Biochemist: The target is the UPF0342 protein DFQ01_14211 from Paenibacillus, or possibly one domain of it. The site spans helices and a loop, and our starting point is a 67-residue minibinder.

Target: MNVYDKAYELAKSLRESAEAQALQAAKRSVDGDPDAKRSLEGFMERQHMLQHQMMSGEEPSPGELEQMNKLYELLTLNPLISQYFEAERRFAVLFEDVNRILGEGLKSLLD

Starting binder: SESEEEDRREARRYVRMARRLLREAEEKGRGDGWRVLAIIATLRERVKDPEARREFREIFRRIFRML

The predicted pose of the binder on its target:
């Protein structure tokens, strides 16, 4: 049994999870609504820019983060976008659980 | 000095507040992440103690990973 075969099997299991399927369905619903698609894409672009800023050592200001919170709240008034954010949140929990399991399994590797 | 001791005490209080906010965000999932980040950034600006600022940076990293 080699590690790469297991990694492909894990990726397949993640794609086939109920969480991944719900996220895909929610994304398709957003993409089918031009206004929702445009709004979500704009929000995600701003999110990526702020994440890049944080990674470069430039911590965003309280005002910039409050603007993102306000935008997030406004976007969740759209039921398609709200459904997408909920599905993304649930999938993120699953993915973080998998990462935690992997990390715990390797914790004593160099003892 | 009294002033330095008061500053350290205030810094610990702000760190405790930030950790409570982190726990709440982890329990609610990512839905609160941006709001919590904004509040914690405001607390951070009031803290000069180097150890406390290091704790704020760790808290930020954890919340950003949830976004």
């Amino acid at each position: 049994m080699n590690v790469y075969d297991k990694a492909y099997e894990l990726a397949k299991s993640l794609r086939e999870s109920a969480e991944a399927q719900a996220l895909q369905a929610a994304k398709r619903s957003v993409d089918g609504d031009p206004d929702a698609k445009r709004s979500l894409e704009g929000f995600m672009e701003r999110q990526h820019m702020l994440q890049h800023q944080m990674m470069s050592g430039e911590e965003p200001s309280p005002g910039e983060l409050e603007q993102m919170n306000k935008l997030y709240e406004l976007l969740t008034l759209n039921p398609l976008i709200s459904q997408y954010f909920e599905a993304e949140r649930r999938f993120a929990v699953l993915f973080e659980d998998v990462n935690r399991i992997l990390g715990e399994g390797l914790k004593s590797l160099l003892d | 000095s009294e002033s330095e001791e008061e500053d350290r005490r205030e810094a610990r209080r702000y760190v405790r507040m930030a950790r409570r906010l982190l726990r709440e965000a982890e329990e609610k999932g990512r839905g609160d992440g941006w709001r919590v980040l904004a509040i914690i950034a405001t607390l951070r600006e009031r803290v000069k103690d180097p150890e406390a600022r290091r704790e704020f940076r760790e808290i930020f990293r954890r919340i950003f990973r949830m976004l």

Structural biologist: All the structures and binding outcomes here are computed, and none is measured. Binder helix 2 lies along target P62 to Y72, while helix 3 meets target Q51, M54 and E59. The starting binder is our working design.

Biochemist: Where does the R44D, L67H mutant stand against it?

Structural biologist: Far behind, with no reliable predicted placement. R44 forms a salt bridge with target E59, which aspartate would probably repel. Terminal L67 only grazes target Q47.

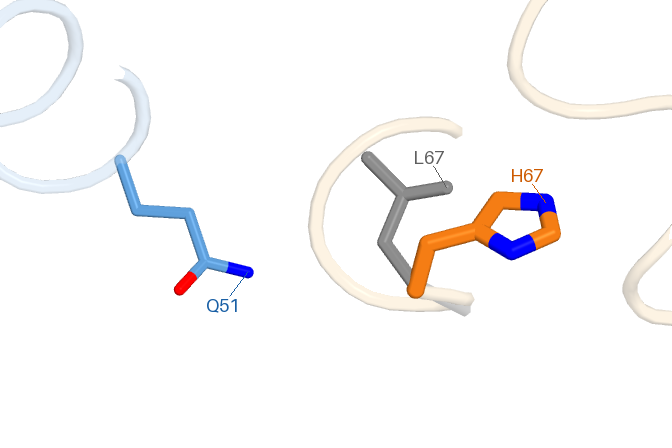
L67H overlaid on the earlier pose near target Q51, with the old side chain gray, the new one orange and target residues blue. Each close-up shows one of several predicted models, with close polar atoms joined by dashes; a bond that most other predictions lack is treated as absent in the text.

Biochemist: Would R30K, G31A and F64Q make the complex more or less stable?

Structural biologist: Much less stable, the prediction says, with no dependable pose. R30 and G31 only brush the target around R89, but F64 rests against target Q51 and M54. Polar glutamine may replace that ring poorly.

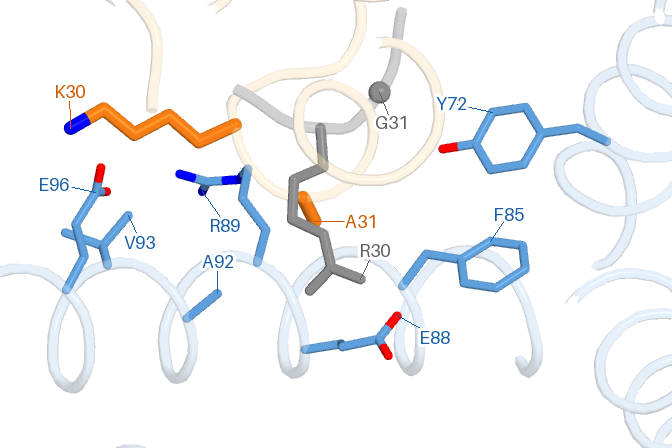
R30K and G31A near target Y72, E88 and R89.

Biochemist: True or false: R44E with L67E changes binding very little.

Structural biologist: False; predicted binding deteriorates sharply, and the docking is uncertain. An acid again replaces the partner of target E59, though burying or exposing a new charge at the binder's end could also matter.

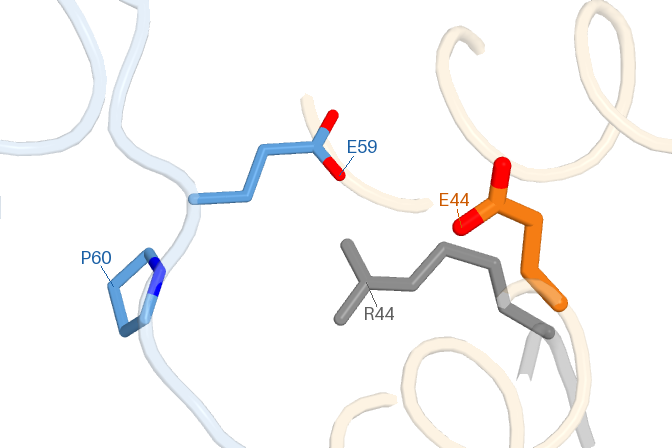
R44E overlaid on the earlier pose beside target E59 and P60.

Biochemist: Should R30Y, W34I and A38M go into affinity maturation?

Structural biologist: No; they seem to undermine predicted binding badly, leaving no convincing pose. W34 nestles among target F43, Q47, L50, L65, M68, N69 and Y72, a space isoleucine probably cannot fill. Methionine may also crowd target L65 and E66, where A38 fits.

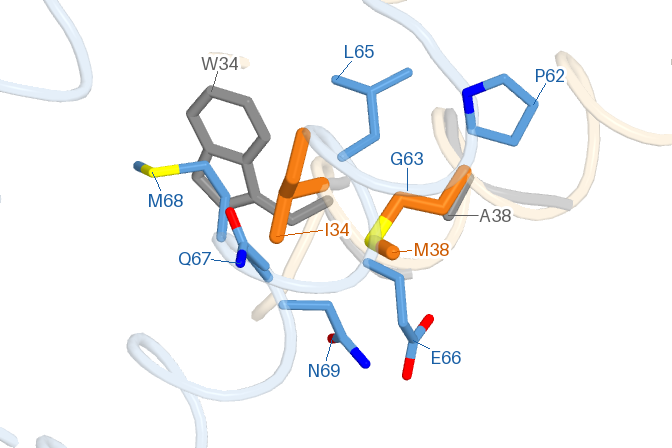
W34I and A38M overlaid on the earlier pose near target L65, E66, M68 and N69.

Biochemist: Are F64L, R65S and L67F likely to strengthen binding?

Structural biologist: No, they are predicted to weaken it. L64 still meets target Q51 and M54, but S65 gives up a faint contact with target E96, and F67 only skims target Q51 and E88. W34 also loses target Y72, so small losses may add up.

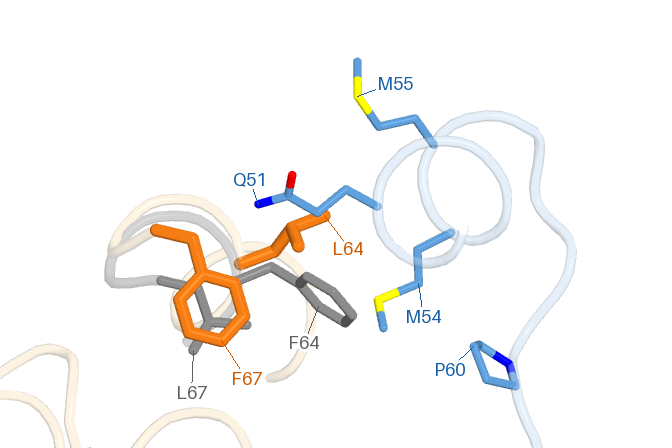
F64L and L67F near target Q51 and M54.

Biochemist: How does the W34L, R44Y, R65I mutant compare with the working design?

Structural biologist: It is predicted far behind, without a trustworthy placement. Leucine is much smaller than tryptophan, and tyrosine has no positive charge for target E59. Either could outweigh losing R65's light touch on target E96.

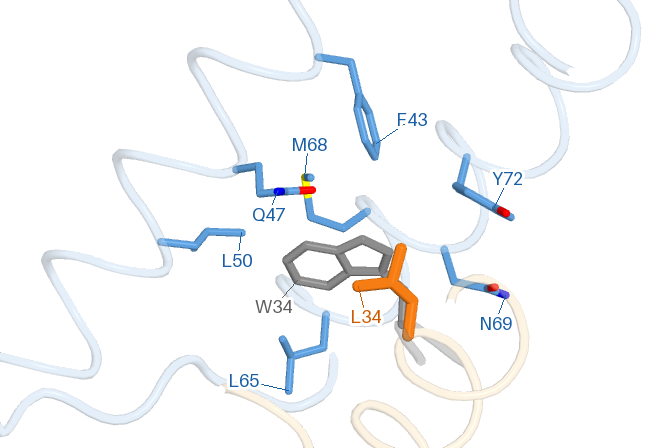
W34L overlaid on the earlier pose among target F43, L50, L65, M68 and Y72.

Biochemist: Would the complex be more or less stable with R30N and L67N?

Structural biologist: Much less stable in the model, which finds no firm pose. R30 only skirts target E88 and R89, and L67 target Q47, so the contacts don't explain such a drop.

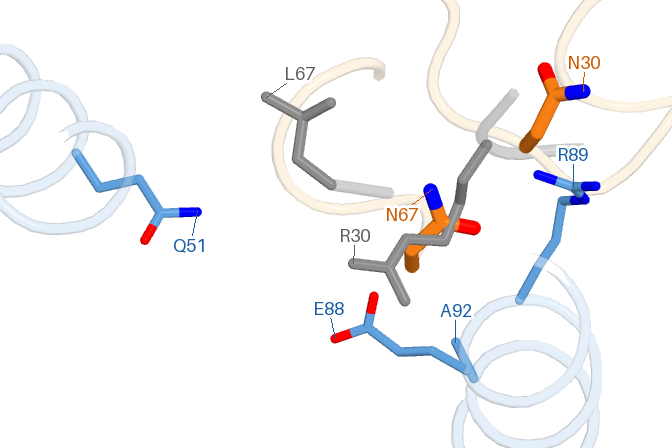
R30N and L67N overlaid on the earlier pose near target Q51, E88 and R89.

Biochemist: True or false: W34L, R44N and E45W make little difference.

Structural biologist: False; computed binding falls steeply, with no settled pose. The large ring at 34 and the charge at 44 both go, while a bulky tryptophan replaces E45 against target P62. Their effects can't be separated.

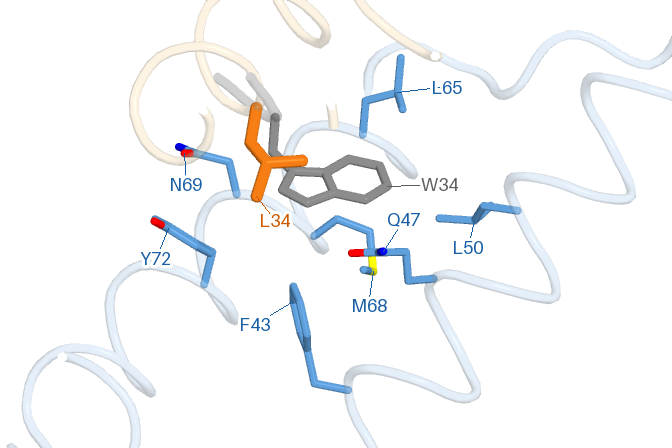
W34L overlaid on the earlier pose near target Q47, L50, L65 and N69.

Biochemist: Do E45L and L67H belong in affinity maturation?

Structural biologist: No; predicted binding suffers greatly, and the placement is unreliable. Leucine may suit the spot beside target P62 less well than an acid, but L67H also appears in an earlier poor mutant.

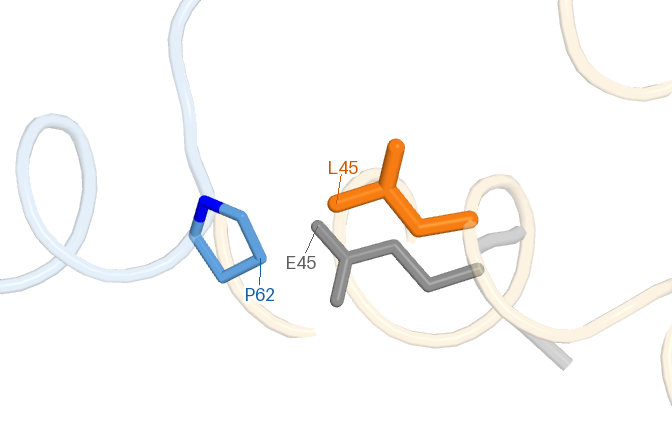
E45L overlaid on the earlier pose beside target P62.

Biochemist: Are R30P, R35K and E45D likely to strengthen binding?

Structural biologist: Yes, the prediction improves, and this becomes the working design. P30 settles against target R89, while K35 and D45 touch target N69 and P62 more lightly than their predecessors. R44 gains a hydrogen bond to the backbone of target P60, and R53 a salt bridge with target E59. These may outweigh A38 losing target E66 and binder E26 approaching the like-charged target E96. Proline might steady the start of helix 2, but no mutation is tested alone.

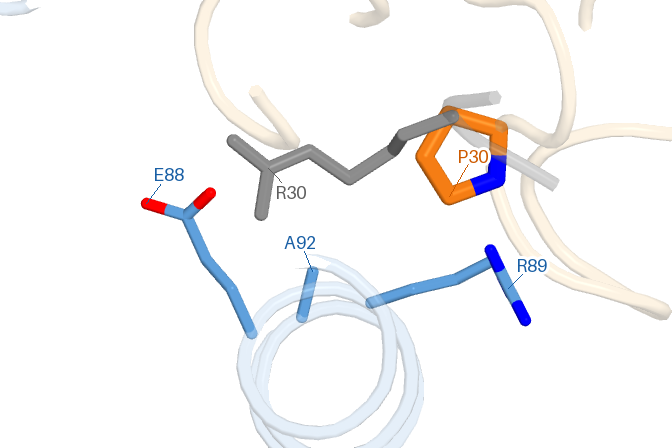
R30P near target E88, R89 and A92.

Biochemist: Where does D45H with R57P stand against that design?

Structural biologist: Far behind in the predictions, with no credible pose. D45 only grazes target P62, but R57 pairs with target E59. Proline removes that charge and may distort helix 3.

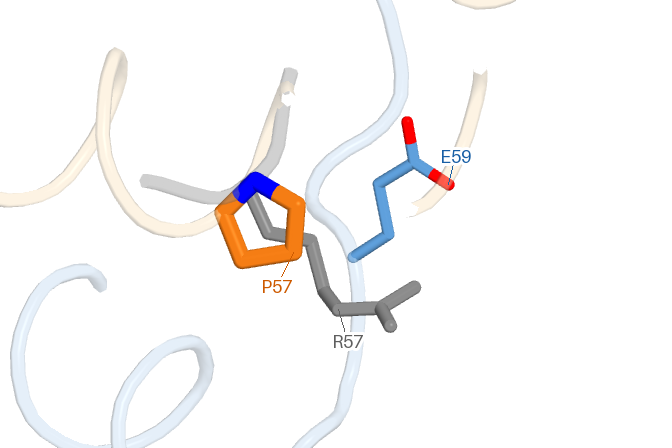
R57P near target E59.

Biochemist: Would L37D, R57Q and R61Y make the complex more or less stable?

Structural biologist: Far less stable, by prediction, and its geometry is uncertain. Aspartate puts charge where L37 meets hydrophobic target L65, and glutamine cannot form a salt bridge with target E59. R61 only brushes target M54.

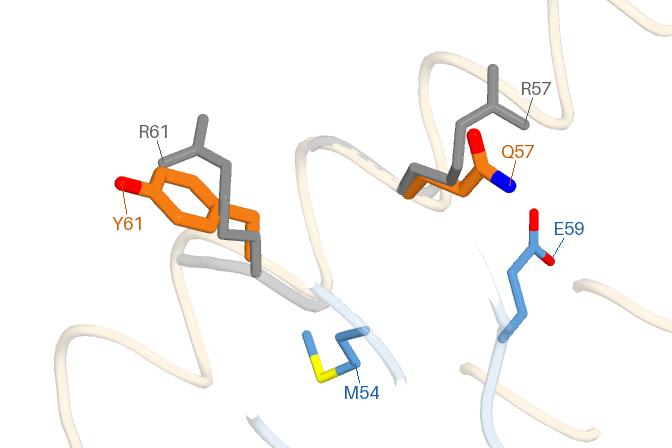
R57Q and R61Y overlaid on the earlier pose near target M54 and E59.

Biochemist: True or false: E27Y, R44I and R61K leave binding much as it is.

Structural biologist: False; modelled binding deteriorates greatly, without a dependable placement. E27 and R61 are marginal contacts, so I suspect R44I. Isoleucine can supply neither the salt bridge to target E59 nor a side-chain hydrogen bond to target P60.

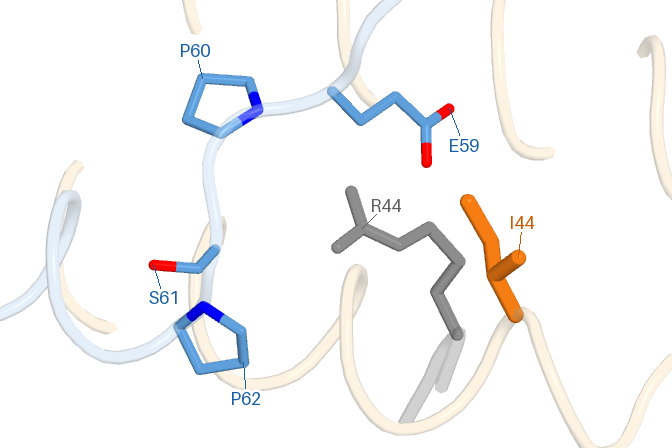
R44I near target E59, P60 and P62.

Biochemist: Should G33K and V36Y go into affinity maturation?

Structural biologist: Yes; they seem to boost predicted binding, and both join the working design. Neither position touches the target steadily, before or after, so the effect is probably indirect, perhaps through a firmer helix 2. P30 moves from target R89 to E88 and A92, D32 gains a hydrogen bond to target Y72, and binder E26 no longer crowds target E96. W34 does lose target F43.

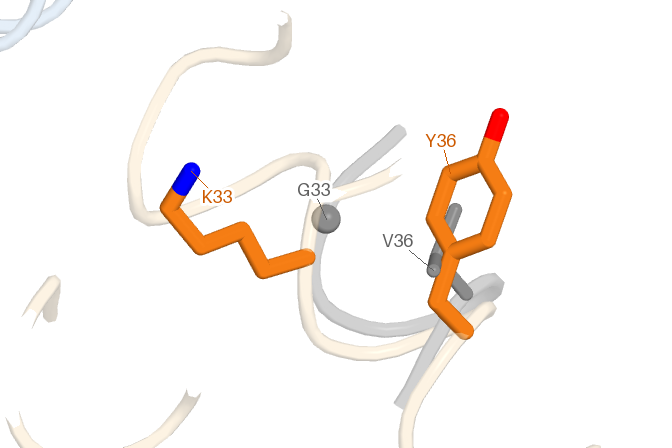
G33K and V36Y, with no target residue close enough to be drawn.

Biochemist: Are T42S and F60L likely to strengthen binding?

Structural biologist: Yes, that is the prediction, and the working design takes both. S42 sits against target P62, which threonine only grazed. L60 keeps target M54 but loses target L65. R57 lies closer along target E59, and R61 engages target M54 and M55, although R53's salt bridge and M66's contact with target E96 disappear. The smaller side chains may let the helices seat better.

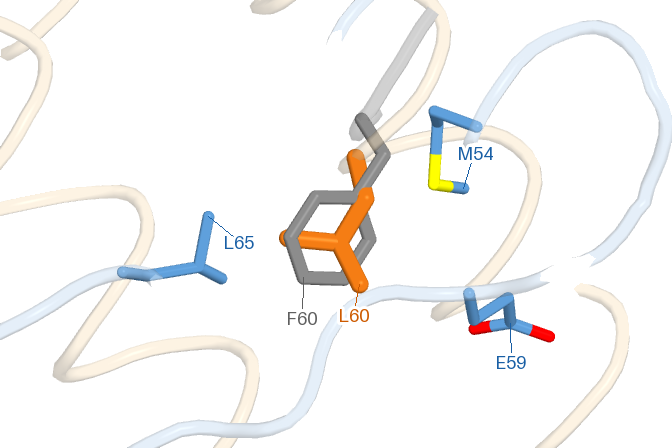
F60L near target M54, E59 and L65.

Biochemist: How does the R44K, R57V mutant compare?

Structural biologist: It trails far behind in the prediction, with no reliable pose. Both arginines pair with target E59. Valine drops one charge, and lysine keeps the other but has less reach and hydrogen-bonding capacity. Whether lysine alone would serve is unknown.

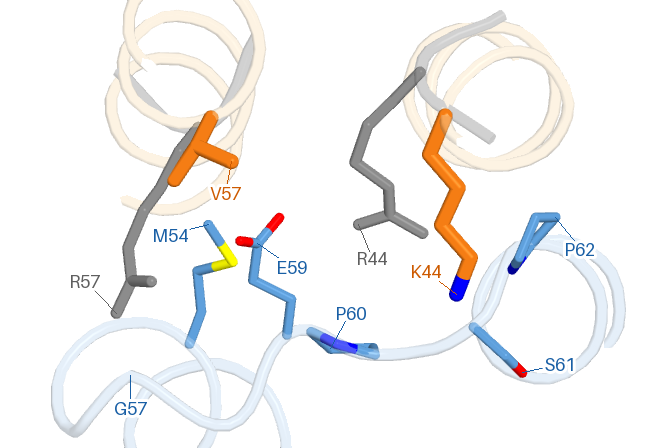
R44K and R57V overlaid on the earlier pose near target E59 and P60.

Biochemist: Would E27T and D32A make the complex more or less stable?

Structural biologist: About equally stable, as computed, so the working design stays. Neither residue at 27 contacts the target steadily. A32 still touches target Y72 without the hydrogen bond, suggesting that bond is dispensable. L60 and R61 lose target M54 and M55, respectively, at no evident cost.

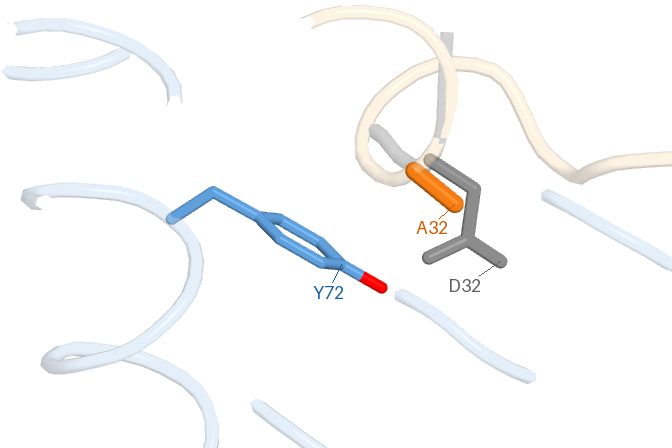
D32A beside target Y72.

Biochemist: True or false: S42D, L60T and L67Y change binding very little.

Structural biologist: False; predicted binding deteriorates heavily. D42 still meets target P62, but the smaller, polar T60 hardly reaches target M54. L67, by now resting against target Q47 and Q51, gives way to a tyrosine beside target A92. P30 loses target E88 and D32 loses target Y72. W34's regained contacts with target F43 and Y72 apparently don't compensate.

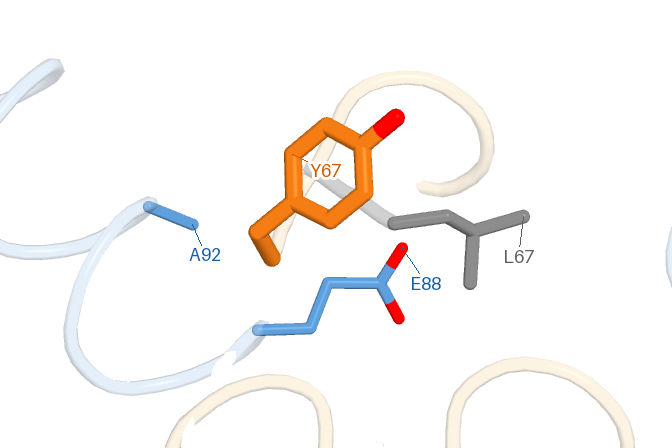
L67Y near target E88 and A92, with the old binder overlaid on the new pose.

Biochemist: Should K33R, S42T and R44D go into affinity maturation?

Structural biologist: No; they seem to undermine predicted binding severely. R33, like lysine, makes no lasting target contact, and T42 only skims target P62. D44 brings a negative charge near target E59 in place of the salt bridge, the likeliest cause. The pose shifts, and R61 loses target M55.

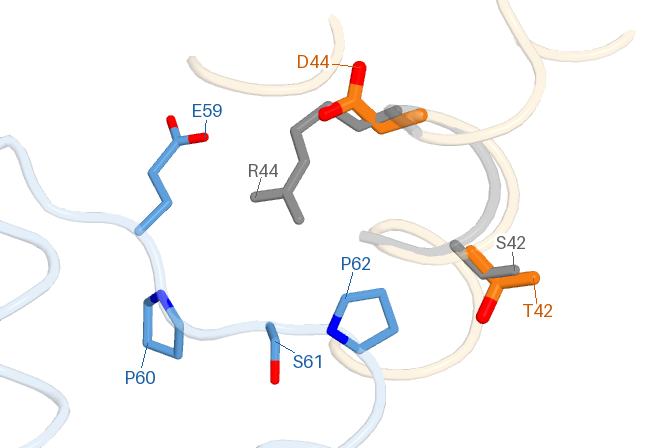
R44D and S42T near target E59, P60 and P62.

Biochemist: Which design comes out best overall?

Structural biologist: The one carrying R30P, G33K, R35K, V36Y, T42S, E45D and F60L. It is predicted to bind far better than the starting binder, with a confidently modelled interface.

Final binder: SESEEEDRREARRYVRMARRLLREAEEKGPGDKWKYLAIIASLRDRVKDPEARREFREILRRIFRML

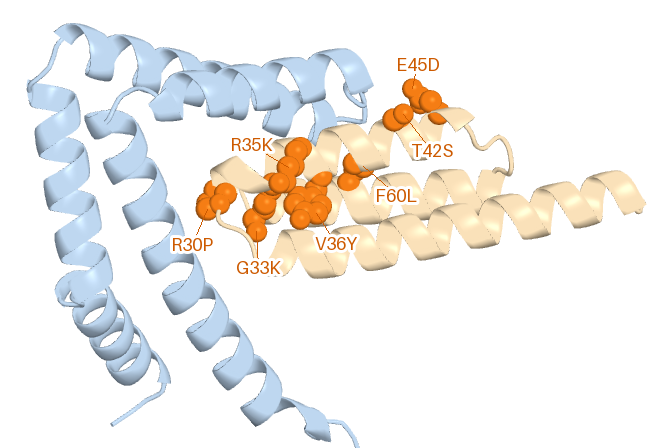
The whole final complex, with the target pale blue, the binder pale orange and side chains that differ from the start as orange spheres.

Biochemist: What does this target want from a binder?

Structural biologist: The predictions favor large aromatics at binder positions 34 and 64. W34 lies among target Q47, L50, L65, M68 and N69, hydrogen-bonding to Q47, and F64 covers target L50, Q51, M54 and L65. They favor arginines at 44 and 57 for target E59, and leucines at 37, 60 and 67 for target L65, M54 and the Q47–Q51 patch, respectively. Small residues at 38, 41 and 42 suit the close approach to target P62, L65 and E66. P30 and D45 accompany a predicted gain, as do K33 and Y36 away from the interface.

They disfavor acids facing target E59, losing either arginine, shrinking W34 or F64, and polar replacements for those leucines. Since every mutant combines mutations, each of these preferences remains an inference.